Design review: a 90-residue minibinder against a desulfoferrodoxin-domain protein

The target is a desulfoferrodoxin ferrous iron-binding domain-containing protein from Candidatus Falkowbacteria, possibly one domain of the full protein: MEPQKMKDIFNPNDLEKKHTPVIERLGGDKVLVRVGIIPHVMEEAHYIESIELYCNKALIEKKGLKSGMPAEAEFTVVELKEEDVLMARETCNLHGYWESI
The starting binder is a helical minibinder: QNHLTQKERIRELILPQIEKADGEKDRLKRGDLYFRGFVVANWVRLSDLVEIIIRKMIDDGITEEDIREFAKDFGEEIFKLAMKYVKLLQ

Predicted structure:
């Protein structure tokens, strides 16, 4: 299944703002992924099921989330380098599969 | 190039956005275009572009009230961050 992506990064719609993962390098080997630009709800009927982090197109880890948790996940990428290309994906139980810009 | 990092790809998109804003004659429309560039630049942590864009907004006389209106659809944290930069660069 192909992930959904924000179409115009300067004019996102509401669905895109809430579902597009945002990647933050925290320093060292630590990476935080939050969903989305505006925090996604984490309710029993509507929540982010999982967050995936890729480095140079290789999956680092897929972390499961449950309702009531923050819509985010922290990852450790061994020997993370400035030139490494990070990409994140998330699955929402209602709105499908989404990829970072 | 297919090997561009996220920062490099997004920089290539933000620069035309800044140029579009530079060409807009209506001050508030220009400010909104700059603000959207700031949001994306901040998102991918392009610090040099964040500062450039905030300085352009300051030079245009964009007020706190203007920034609050621009930030309406992006949330309070983005508003606070924009104001933090404005304070630091004034």
């Amino acid at each position: 299944m192909e992930p959904q992506k924000m179409k115009d990064i300067f004019n996102p719609n509401d669905l895109e703002k809430k579902h597009t993962p945002v990647i933050e390098r925290l320093g060292g080997d630590k990476v935080l992924v939050r969903v989305g630009i505006i925090p996604h709800v984490m309710e029993e009927a509507h929540y982010i099921e999982s967050i995936e982090l890729y480095c140079n197109k290789a999956l680092i880890e897929k972390k499961g989330l449950k309702s009531g948790m923050p819509a985010e996940a922290e990852f450790t990428v061994v020997e993370l380098k400035e030139e490494d290309v990070l990409m994140a994906r998330e699955t929402c139980n209602l709105h499908g599969y989404w990829e970072s810009i | 190039q297919n090997h561009l990092t996220q920062k490099e790809r997004i920089r290539e998109l933000i620069l035309p956005q800044i140029e579009k804003a530079d060409g807009e004659k209506d001050r508030l429309k220009r400010g909104d275009l700059y603000f959207r560039g700031f949001v994306v630049a901040n998102w991918v942590r392009l610090s040099d572009l964040v500062e450039i864009i905030i300085r352009k907004m300051i030079d245009d006389g964009i007020t706190e009230e203007d920034i609050r209106e621009f930030a309406k659809d992006f949330g309070e944290e983005i508003f606070k961050l924009a104001m933090k930069y404005v304070k630091l660069l004034q």

Structures and outcomes here are both computed, not measured: every verdict on binding rests on the predicted quality of a modelled interface, and no experiment stands behind it.

In the starting model, binder helices 1 and 2 cover a greasy patch on the target. Ile10, Leu13, Ile14 and Gln17 of helix 1 lie against the target's Ile9 and Phe10, as does Val40 of helix 2. Trp43, also on helix 2, covers the target's Ile37 and Ile101. Polar contacts surround this core. The side chain of Gln6 hydrogen-bonds to the backbone of target Ile101, and that of Arg36 to the backbone of target Phe10 and to Asn11. On helix 4, the backbone of Asp73 hydrogen-bonds to target Lys17, which Phe74 also covers. Thr5, in the loop before helix 1, touches target Glu83. Each mutant below is compared with the template, the best design so far, and replaces it only if predicted to be better.

1. The Val40→Leu mutant looks, by prediction, like a far better binder than the starting design, and it becomes the template. Residue 40 sits on helix 2 against the target's Ile9 and Phe10, and Leu keeps both contacts. The larger hydrophobic side chain probably fills this greasy patch more fully. Elsewhere, the Gln6 side chain gains a hydrogen bond to the backbone of target Ile23, and Trp43 reaches target Thr20 and bonds through its own backbone to Arg34. Arg36 gives up its packing on target Phe10.

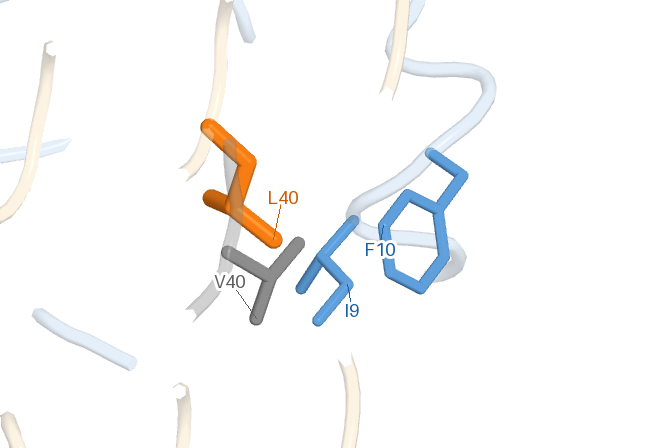
Val40→Leu on the binder beside target Ile9 and Phe10, with the old side chain gray, the new one orange and the target's residues blue. Throughout, dashed lines are the polar contacts of just the one model drawn; a bond that most other predictions lack is treated as absent in the text.

2. In the presence of Phe74→Trp, binding to the target appears unaffected in the model, and the template stays. Residue 74 is on helix 4, where Phe covers the target's Lys17. Trp keeps that contact and adds target Pro12 and Ile37. A larger aromatic ring plausibly explains the longer reach, but the extra contacts bring no predicted gain.

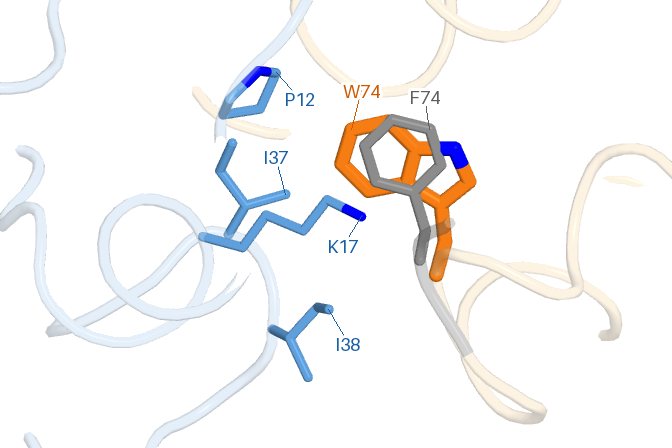
Phe74→Trp beside target Pro12, Lys17, Ile37 and Ile38.

3. If Gln6→Tyr + Val44→Met + Ile78→Leu is engineered into this binder, the prediction is that the target will find it a much looser partner; the template stays. On helix 1, Tyr6 lies against target Val22, Ile23 and Ile101, but the Gln side chain's hydrogen bonds to the backbones of Ile23 and Ile101 are gone. On helix 2, Met44 packs against target Val22, which Val44 only grazed. On helix 5, Leu78 loses Ile38 and just brushes Ile37. The missing polar contacts at residue 6 may contribute, but three edits together cannot assign the blame.

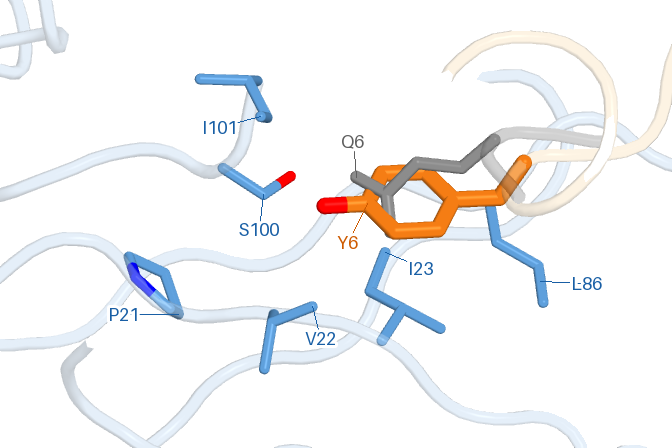
Gln6→Tyr beside target Pro21, Val22, Ile23, Leu86, Ser100 and Ile101.

4. Against the template, the Ile10→Leu + Gln17→Glu + Val44→Ala mutant is predicted to lose on affinity, plainly but not drastically, and is set aside. On helix 1, Leu10 still packs on target Ile101 and Glu17 on target Phe10. On helix 2, Ala44 no longer holds any steady contact, where Val had a light one with target Val22; Ala's smaller side chain would account for that. Trp43 also loses target Met6, and Ile78 loses Ile38, while Arg36 regains Phe10. The edits' separate effects remain unresolved.

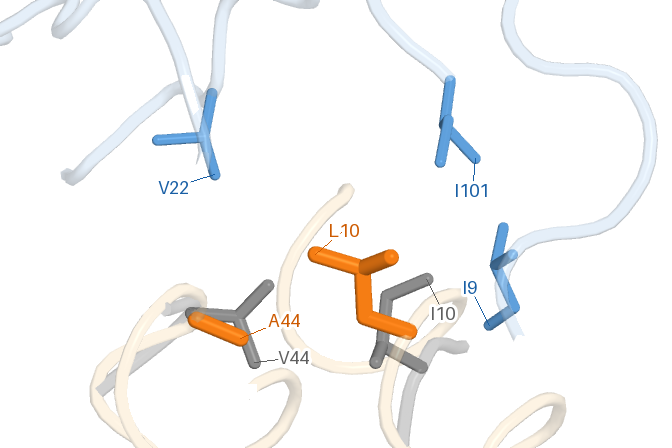
Ile10→Leu and Val44→Ala beside target Ile9, Val22 and Ile101.

5. Gln17→Glu, within the binding region of the binder, is predicted to have a neutral influence on binding to the target, so the template is unchanged. Residue 17 lies on helix 1, and both side chains pack on target Phe10. Gln and Glu are close in size, which probably lets the contact survive the added negative charge. Ile78 loses its packing on target Ile38, at no visible cost. On its own, then, this edit does not account for the loss in trial 4.

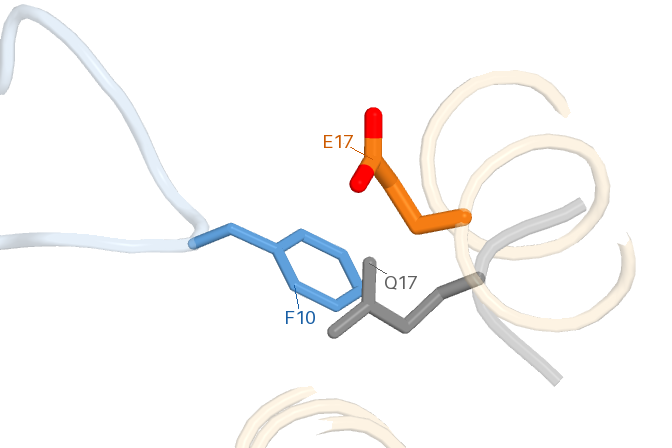
Gln17→Glu beside target Phe10.

6. Entry Ile10→Val + Leu40→Glu + Asp73→Pro — predicted effect: strongly unfavorable for binding, and the template stays. In the template, Ile10 on helix 1 covers target Ile101, Leu40 on helix 2 covers Ile9 and Phe10, and the backbone of Asp73 on helix 4 bonds to Lys17. For the mutant, the model finds no placement it can trust, so no new contacts can be read. A charged Glu in the greasy patch is a likely problem, but this trial does not separate it from the other two edits.

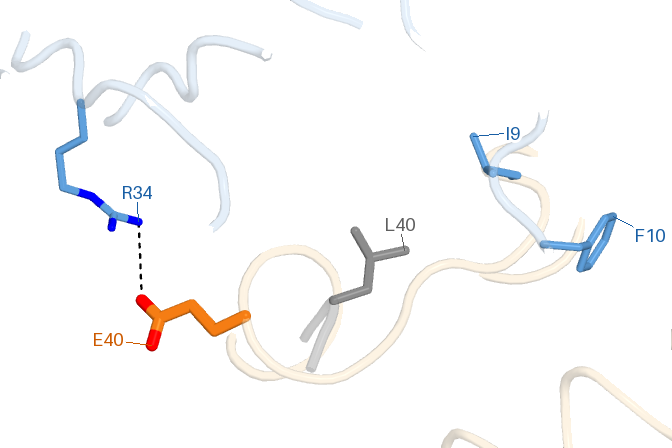
Leu40→Glu beside target Ile9, Phe10 and Arg34.

7. The Leu40→Glu mutant looks, in the computed ranking, like a far worse binder than the template, which is retained. This is the helix 2 position facing target Ile9 and Phe10, now tested alone. Again the binder has no reliable modelled position. The likely reason is that a negative charge is poorly suited to a hydrophobic patch. The single edit is enough for a large predicted loss, whatever the other two edits added in trial 6.

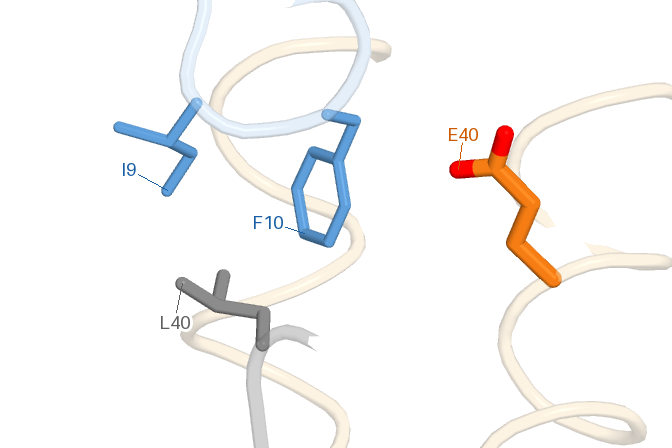
Leu40→Glu, laid onto the template's pose, beside target Ile9 and Phe10.

8. In the presence of Thr5→Glu + Arg45→Gln + Asp73→Trp, binding to the target appears greatly diminished by prediction, and the template stands. Thr5, in the first loop, only grazes target Arg25 and Glu82. Arg45, in the loop after helix 2, packs on target Glu24 and forms a salt bridge with it, despite the like charge of Arg34 nearby. The backbone of Asp73 bonds to Lys17. None of these contacts can be confirmed in the mutant, whose pose is uncertain. Neutral Gln cannot form Arg's salt bridge, one plausible cause among three edits.

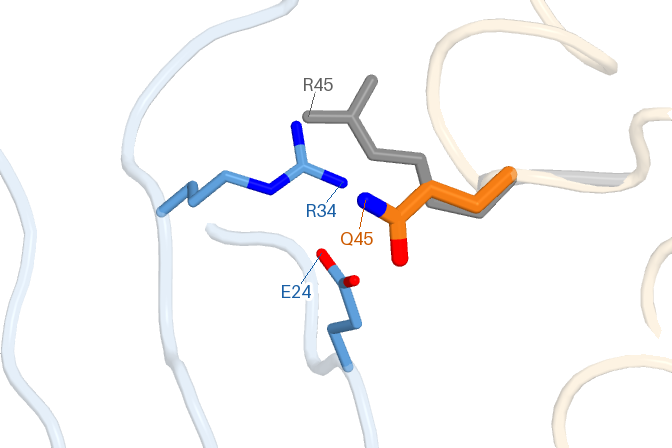
Arg45→Gln, laid onto the template's pose, beside target Glu24 and Arg34.

9. If Leu40→Arg is engineered into this binder, the target is expected to find it a much looser partner, and the edit is dropped. The Leu on helix 2 packs on target Ile9 and Phe10; with Arg there, the model cannot settle the binder on the site. Arg is long but charged, and a greasy surface probably offers that charge little compensation. With Glu failing here too, the sign of the charge does not seem to be the issue.

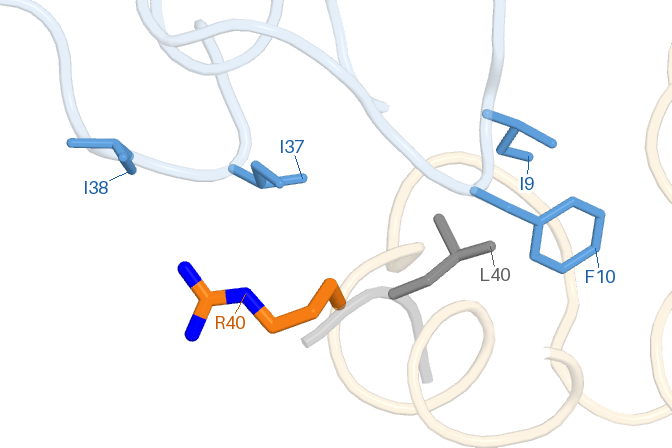
Leu40→Arg beside target Ile9, Phe10, Ile37 and Ile38.

10. Against the template, the Gln6→Glu + Leu13→Met + Leu15→Glu mutant is predicted to win on affinity, by a clear margin, and becomes the new template. All three residues are on helix 1. Glu6 trades Gln's bonds to the backbones of target Ile23 and Ile101 for a salt bridge with Arg25, a side-chain hydrogen bond to the backbone of Leu86, and packing on Leu86. Met13 keeps target Ile9 but swaps Phe10 for Ile101. Residue 15 has no steady target contact before or after, while Arg36 regains Phe10. The opposite charges of Glu6 and Arg25 offer a sensible reason, though the credit cannot be divided.

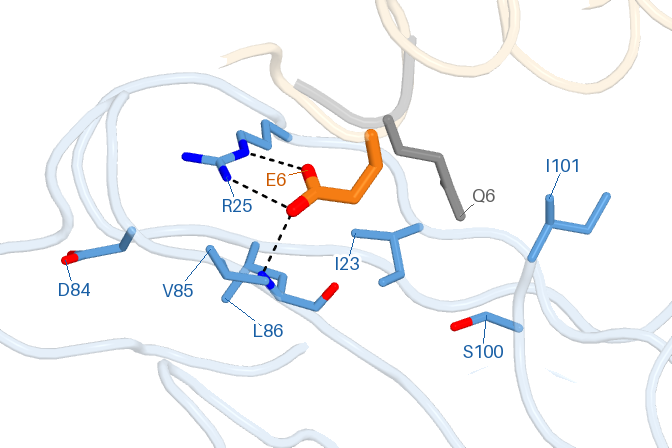
Gln6→Glu beside target Ile23, Arg25, Asp84, Val85, Leu86, Ser100 and Ile101.

11. His3→Asn, within the binding region of the binder, strongly disfavors binding to the target in the prediction, and the template stays. His3 sits in the opening loop and packs on target Glu83; Asn3 merely skims Val85. Asn is smaller and lacks the ring, which may explain the lost packing. Nearby, Thr5 picks up Glu83 and the Arg9 side chain bonds to the backbone of Leu86, while Glu6 loses its own bond there. Those shifts hardly seem enough to explain so large a drop.

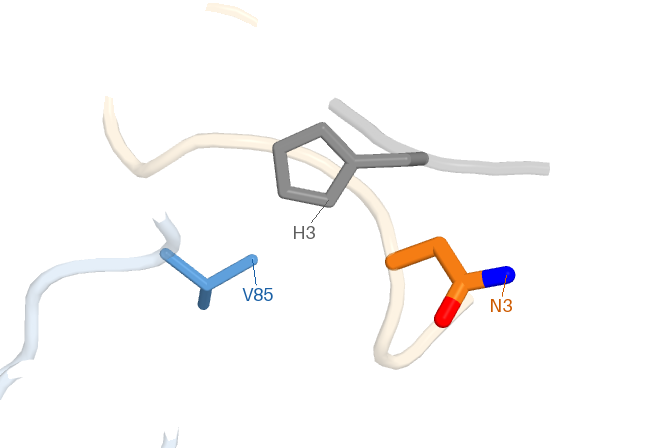
His3→Asn beside target Val85, with the old binder laid onto the new pose.

12. Entry Leu13→Ala, at a position where the template now has Met (so Met13→Ala), + Leu40→Val + Asp73→Glu — predicted effect: strongly unfavorable for binding; the template is kept. In other words, the residue replaced on helix 1 is Met13, which packs on target Ile9 and Ile101. The whole binder shifts, and none of the three new side chains keeps a steady contact. Trp43 also loses target Thr20 and its hydrogen bonds to Arg34 and to the backbone of Gly36. Ala and Val are both smaller than what they replace, so reduced hydrophobic cover is a fair guess, but the edits are not separated here.

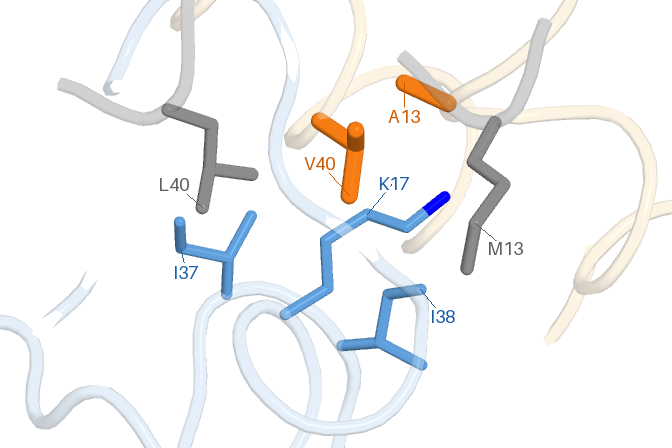
Leu40→Val and Met13→Ala beside target Lys17, Ile37 and Ile38, with the old binder laid onto the new pose.

13. The Arg9→Leu + Arg45→Lys + Phe74→Tyr mutant looks, by prediction, like a worse binder than the template, which remains in place. On helix 1, Leu9 only skims target Ile101, whose backbone the Arg side chain had hydrogen-bonded. In the loop after helix 2, Lys45 still packs on target Glu24, but the salt bridge is no longer seen. On helix 4, Tyr74 keeps Lys17 and adds Ile37. Leu's side chain cannot hydrogen-bond, so a lost polar contact may matter, though the three edits' shares are unknown.

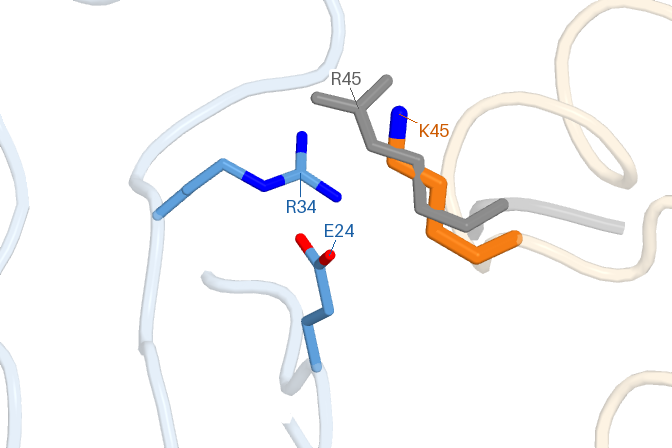
Arg45→Lys beside target Glu24 and Arg34.

14. In the presence of Trp43→Phe + Val44→Ile + Asp73→Gly, binding to the target appears severely diminished in the model, and the template stays. Trp43 on helix 2 is the binder's busiest contact: it covers target Thr20, Val22, Gly36, Ile37 and Ile101, bonds through its backbone to Arg34, and through its side chain to the backbone of Gly36. Val44 packs on Val22, and the backbone of Asp73 bonds to Lys17. The mutant has no dependable pose. Phe cannot replace the Trp side chain's hydrogen bond, a possible but unisolated cause.

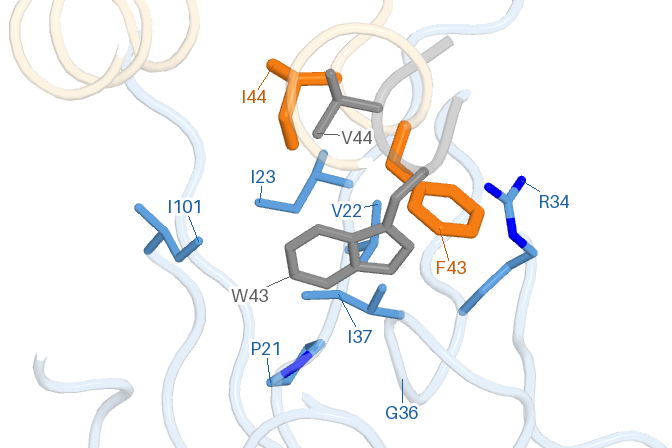
Trp43→Phe and Val44→Ile beside target Pro21, Val22, Ile23, Arg34, Gly36, Ile37 and Ile101.

15. If Leu40→Val is engineered into this binder, the prediction is that the target will find it a far looser partner, so Leu stays. This returns helix 2 to its starting residue, now in the newer template. Leu40 packs on target Ile9 and Phe10, whereas the model gives the Val mutant no trustworthy placement. Val is hydrophobic too, so its smaller size is the likelier weakness. This edit alone could account for the loss in trial 12.

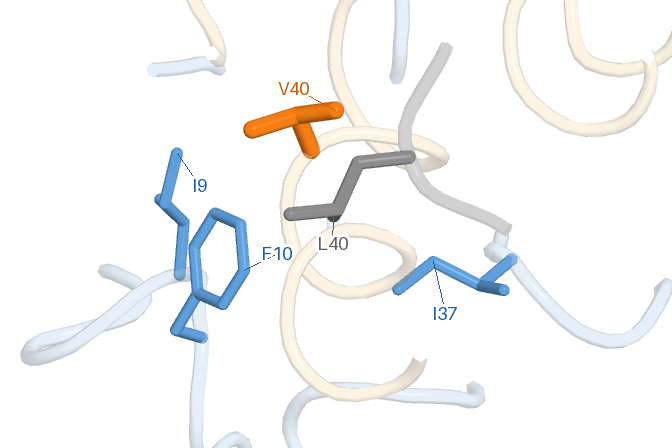
Leu40→Val, laid onto the template's pose, beside target Ile9, Phe10 and Ile37.

16. Against the template, the Asp73→Glu mutant is predicted to tie on affinity, and the template is unchanged. On helix 4, Asp73 meets target Lys17 through a backbone hydrogen bond; Glu73 meets it through a salt bridge instead. Both residues are acidic, so either can sit comfortably beside a positive Lys. Phe74 also picks up target Ile37, without a predicted benefit.

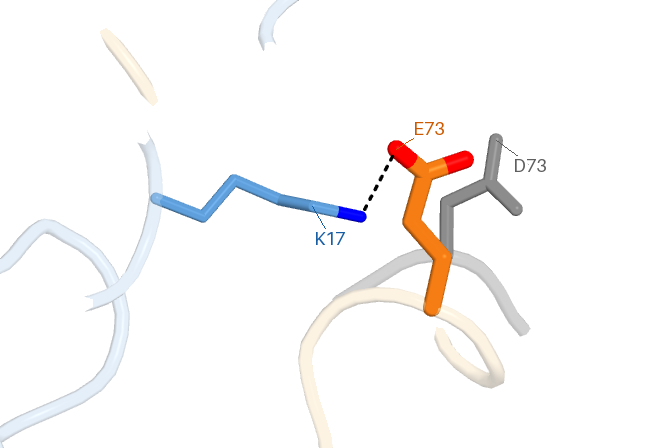
Asp73→Glu beside target Lys17.

17. Arg45→Ala, within the binding region of the binder, strongly disfavors binding to the target by prediction, and Arg is retained. In the loop after helix 2, Arg45 packs on target Glu24 and pairs with its charge; Ala45 has no steady contact. Ala is small and uncharged, so it can do neither job. The losses spread: Ile14 comes away from target Phe10, and Trp43 drops its hydrogen bonds to Arg34 and to the backbone of Gly36.

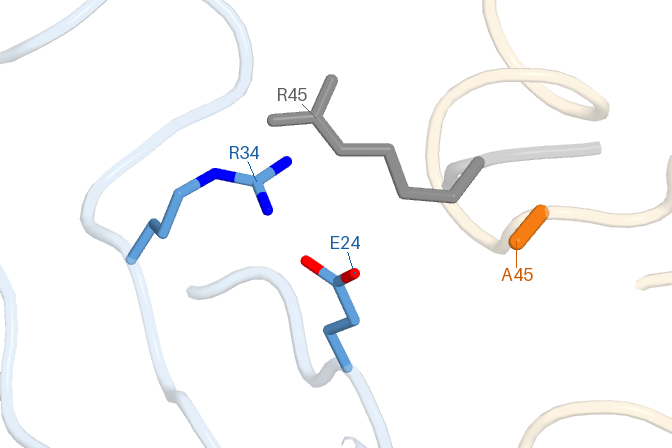
Arg45→Ala beside target Glu24 and Arg34.

18. Entry Asp22→Glu + Ile52→Glu + Phe74→Tyr — predicted effect: neutral for binding, with no change of template. Residues 22 on helix 1 and 52 on helix 3 have no steady target contact before or after, which fits the flat result. On helix 4, Tyr74 keeps target Lys17 and adds Ile37. Arg36 gains a hydrogen bond to Asn11, while Val44 loses Val22.

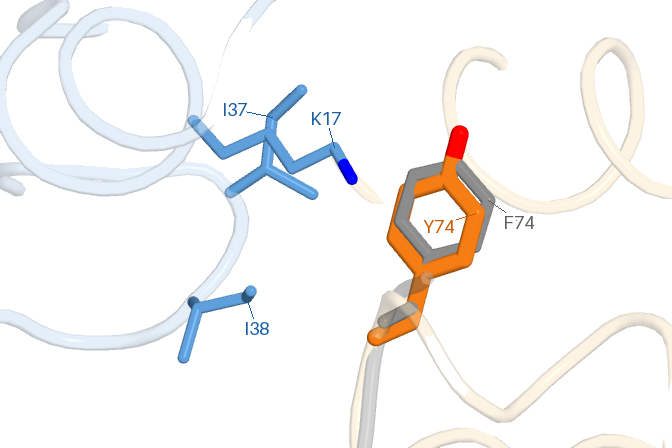
Phe74→Tyr, from the triple mutant, beside target Lys17, Ile37 and Ile38.

19. The Phe74→Tyr mutant looks, in the computed ranking, like neither a better nor a worse binder than the template, which stands. Alone on helix 4, Tyr74 again holds target Lys17 and reaches Ile37. Both residues are aromatic and similar in size, so the swap is plausibly a mild one. It also makes this edit an unlikely sole cause of the loss in trial 13.

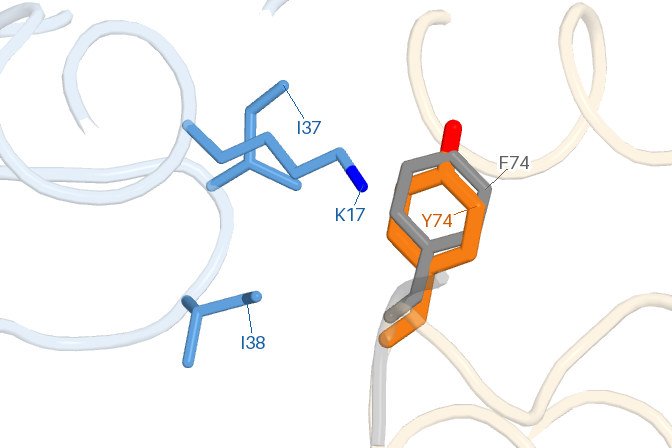
Phe74→Tyr, as a single edit, beside target Lys17, Ile37 and Ile38.

The best design overall is the trial 10 mutant, which carries Val40→Leu + Gln6→Glu + Leu13→Met + Leu15→Glu and is predicted to be far better than the start: QNHLTEKERIREMIEPQIEKADGEKDRLKRGDLYFRGFVLANWVRLSDLVEIIIRKMIDDGITEEDIREFAKDFGEEIFKLAMKYVKLLQ

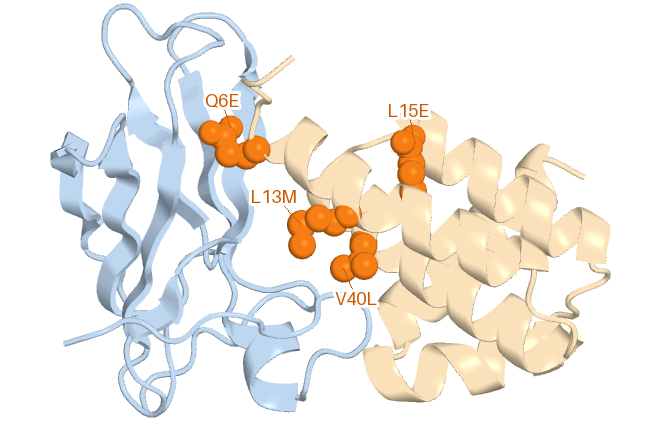
The whole final complex, with the target pale blue, the binder pale orange, and the side chains that differ from the start shown as orange spheres.

What this target wants from a binder, as far as the predictions show, is a greasy core held in place by well-matched charges. The clearest position is 40, facing the target's Ile9 and Phe10. The predictions favor Leu there; Val is too little, and Glu and Arg both fail, so avoid charge and lost bulk.

Position 45 favors Arg, which both packs on and pairs with target Glu24. Ala alone is costly. Lys and Gln appeared only in losing combinations, so they are doubtful rather than excluded. Position 3 favors His over Asn beside Glu83, although the contacts only partly explain why.

At position 6, Glu suits the surroundings of target Arg25 and Leu86, but it arrived with two other edits, and Tyr was tried only in a losing trio. Met13 shares that uncertainty. Trp43 makes the most contacts, so keeping it is prudent, though its importance was never tested alone. The same caution applies to Arg9, Ile10 and Val44, whose replacements appeared only in losing combinations.

Other positions look tolerant. Position 17 accepts Gln or Glu against Phe10, position 73 accepts Asp or Glu beside Lys17, and position 74 accepts Phe, Tyr or Trp. At 73, Pro, Trp and Gly appeared only in losing groups and remain unresolved. The aromatic swaps at 74 also carry a general lesson: added contacts do not by themselves improve the prediction. The predictions favor protecting the greasy core and the Arg45 pairing first, then testing the unresolved positions one edit at a time.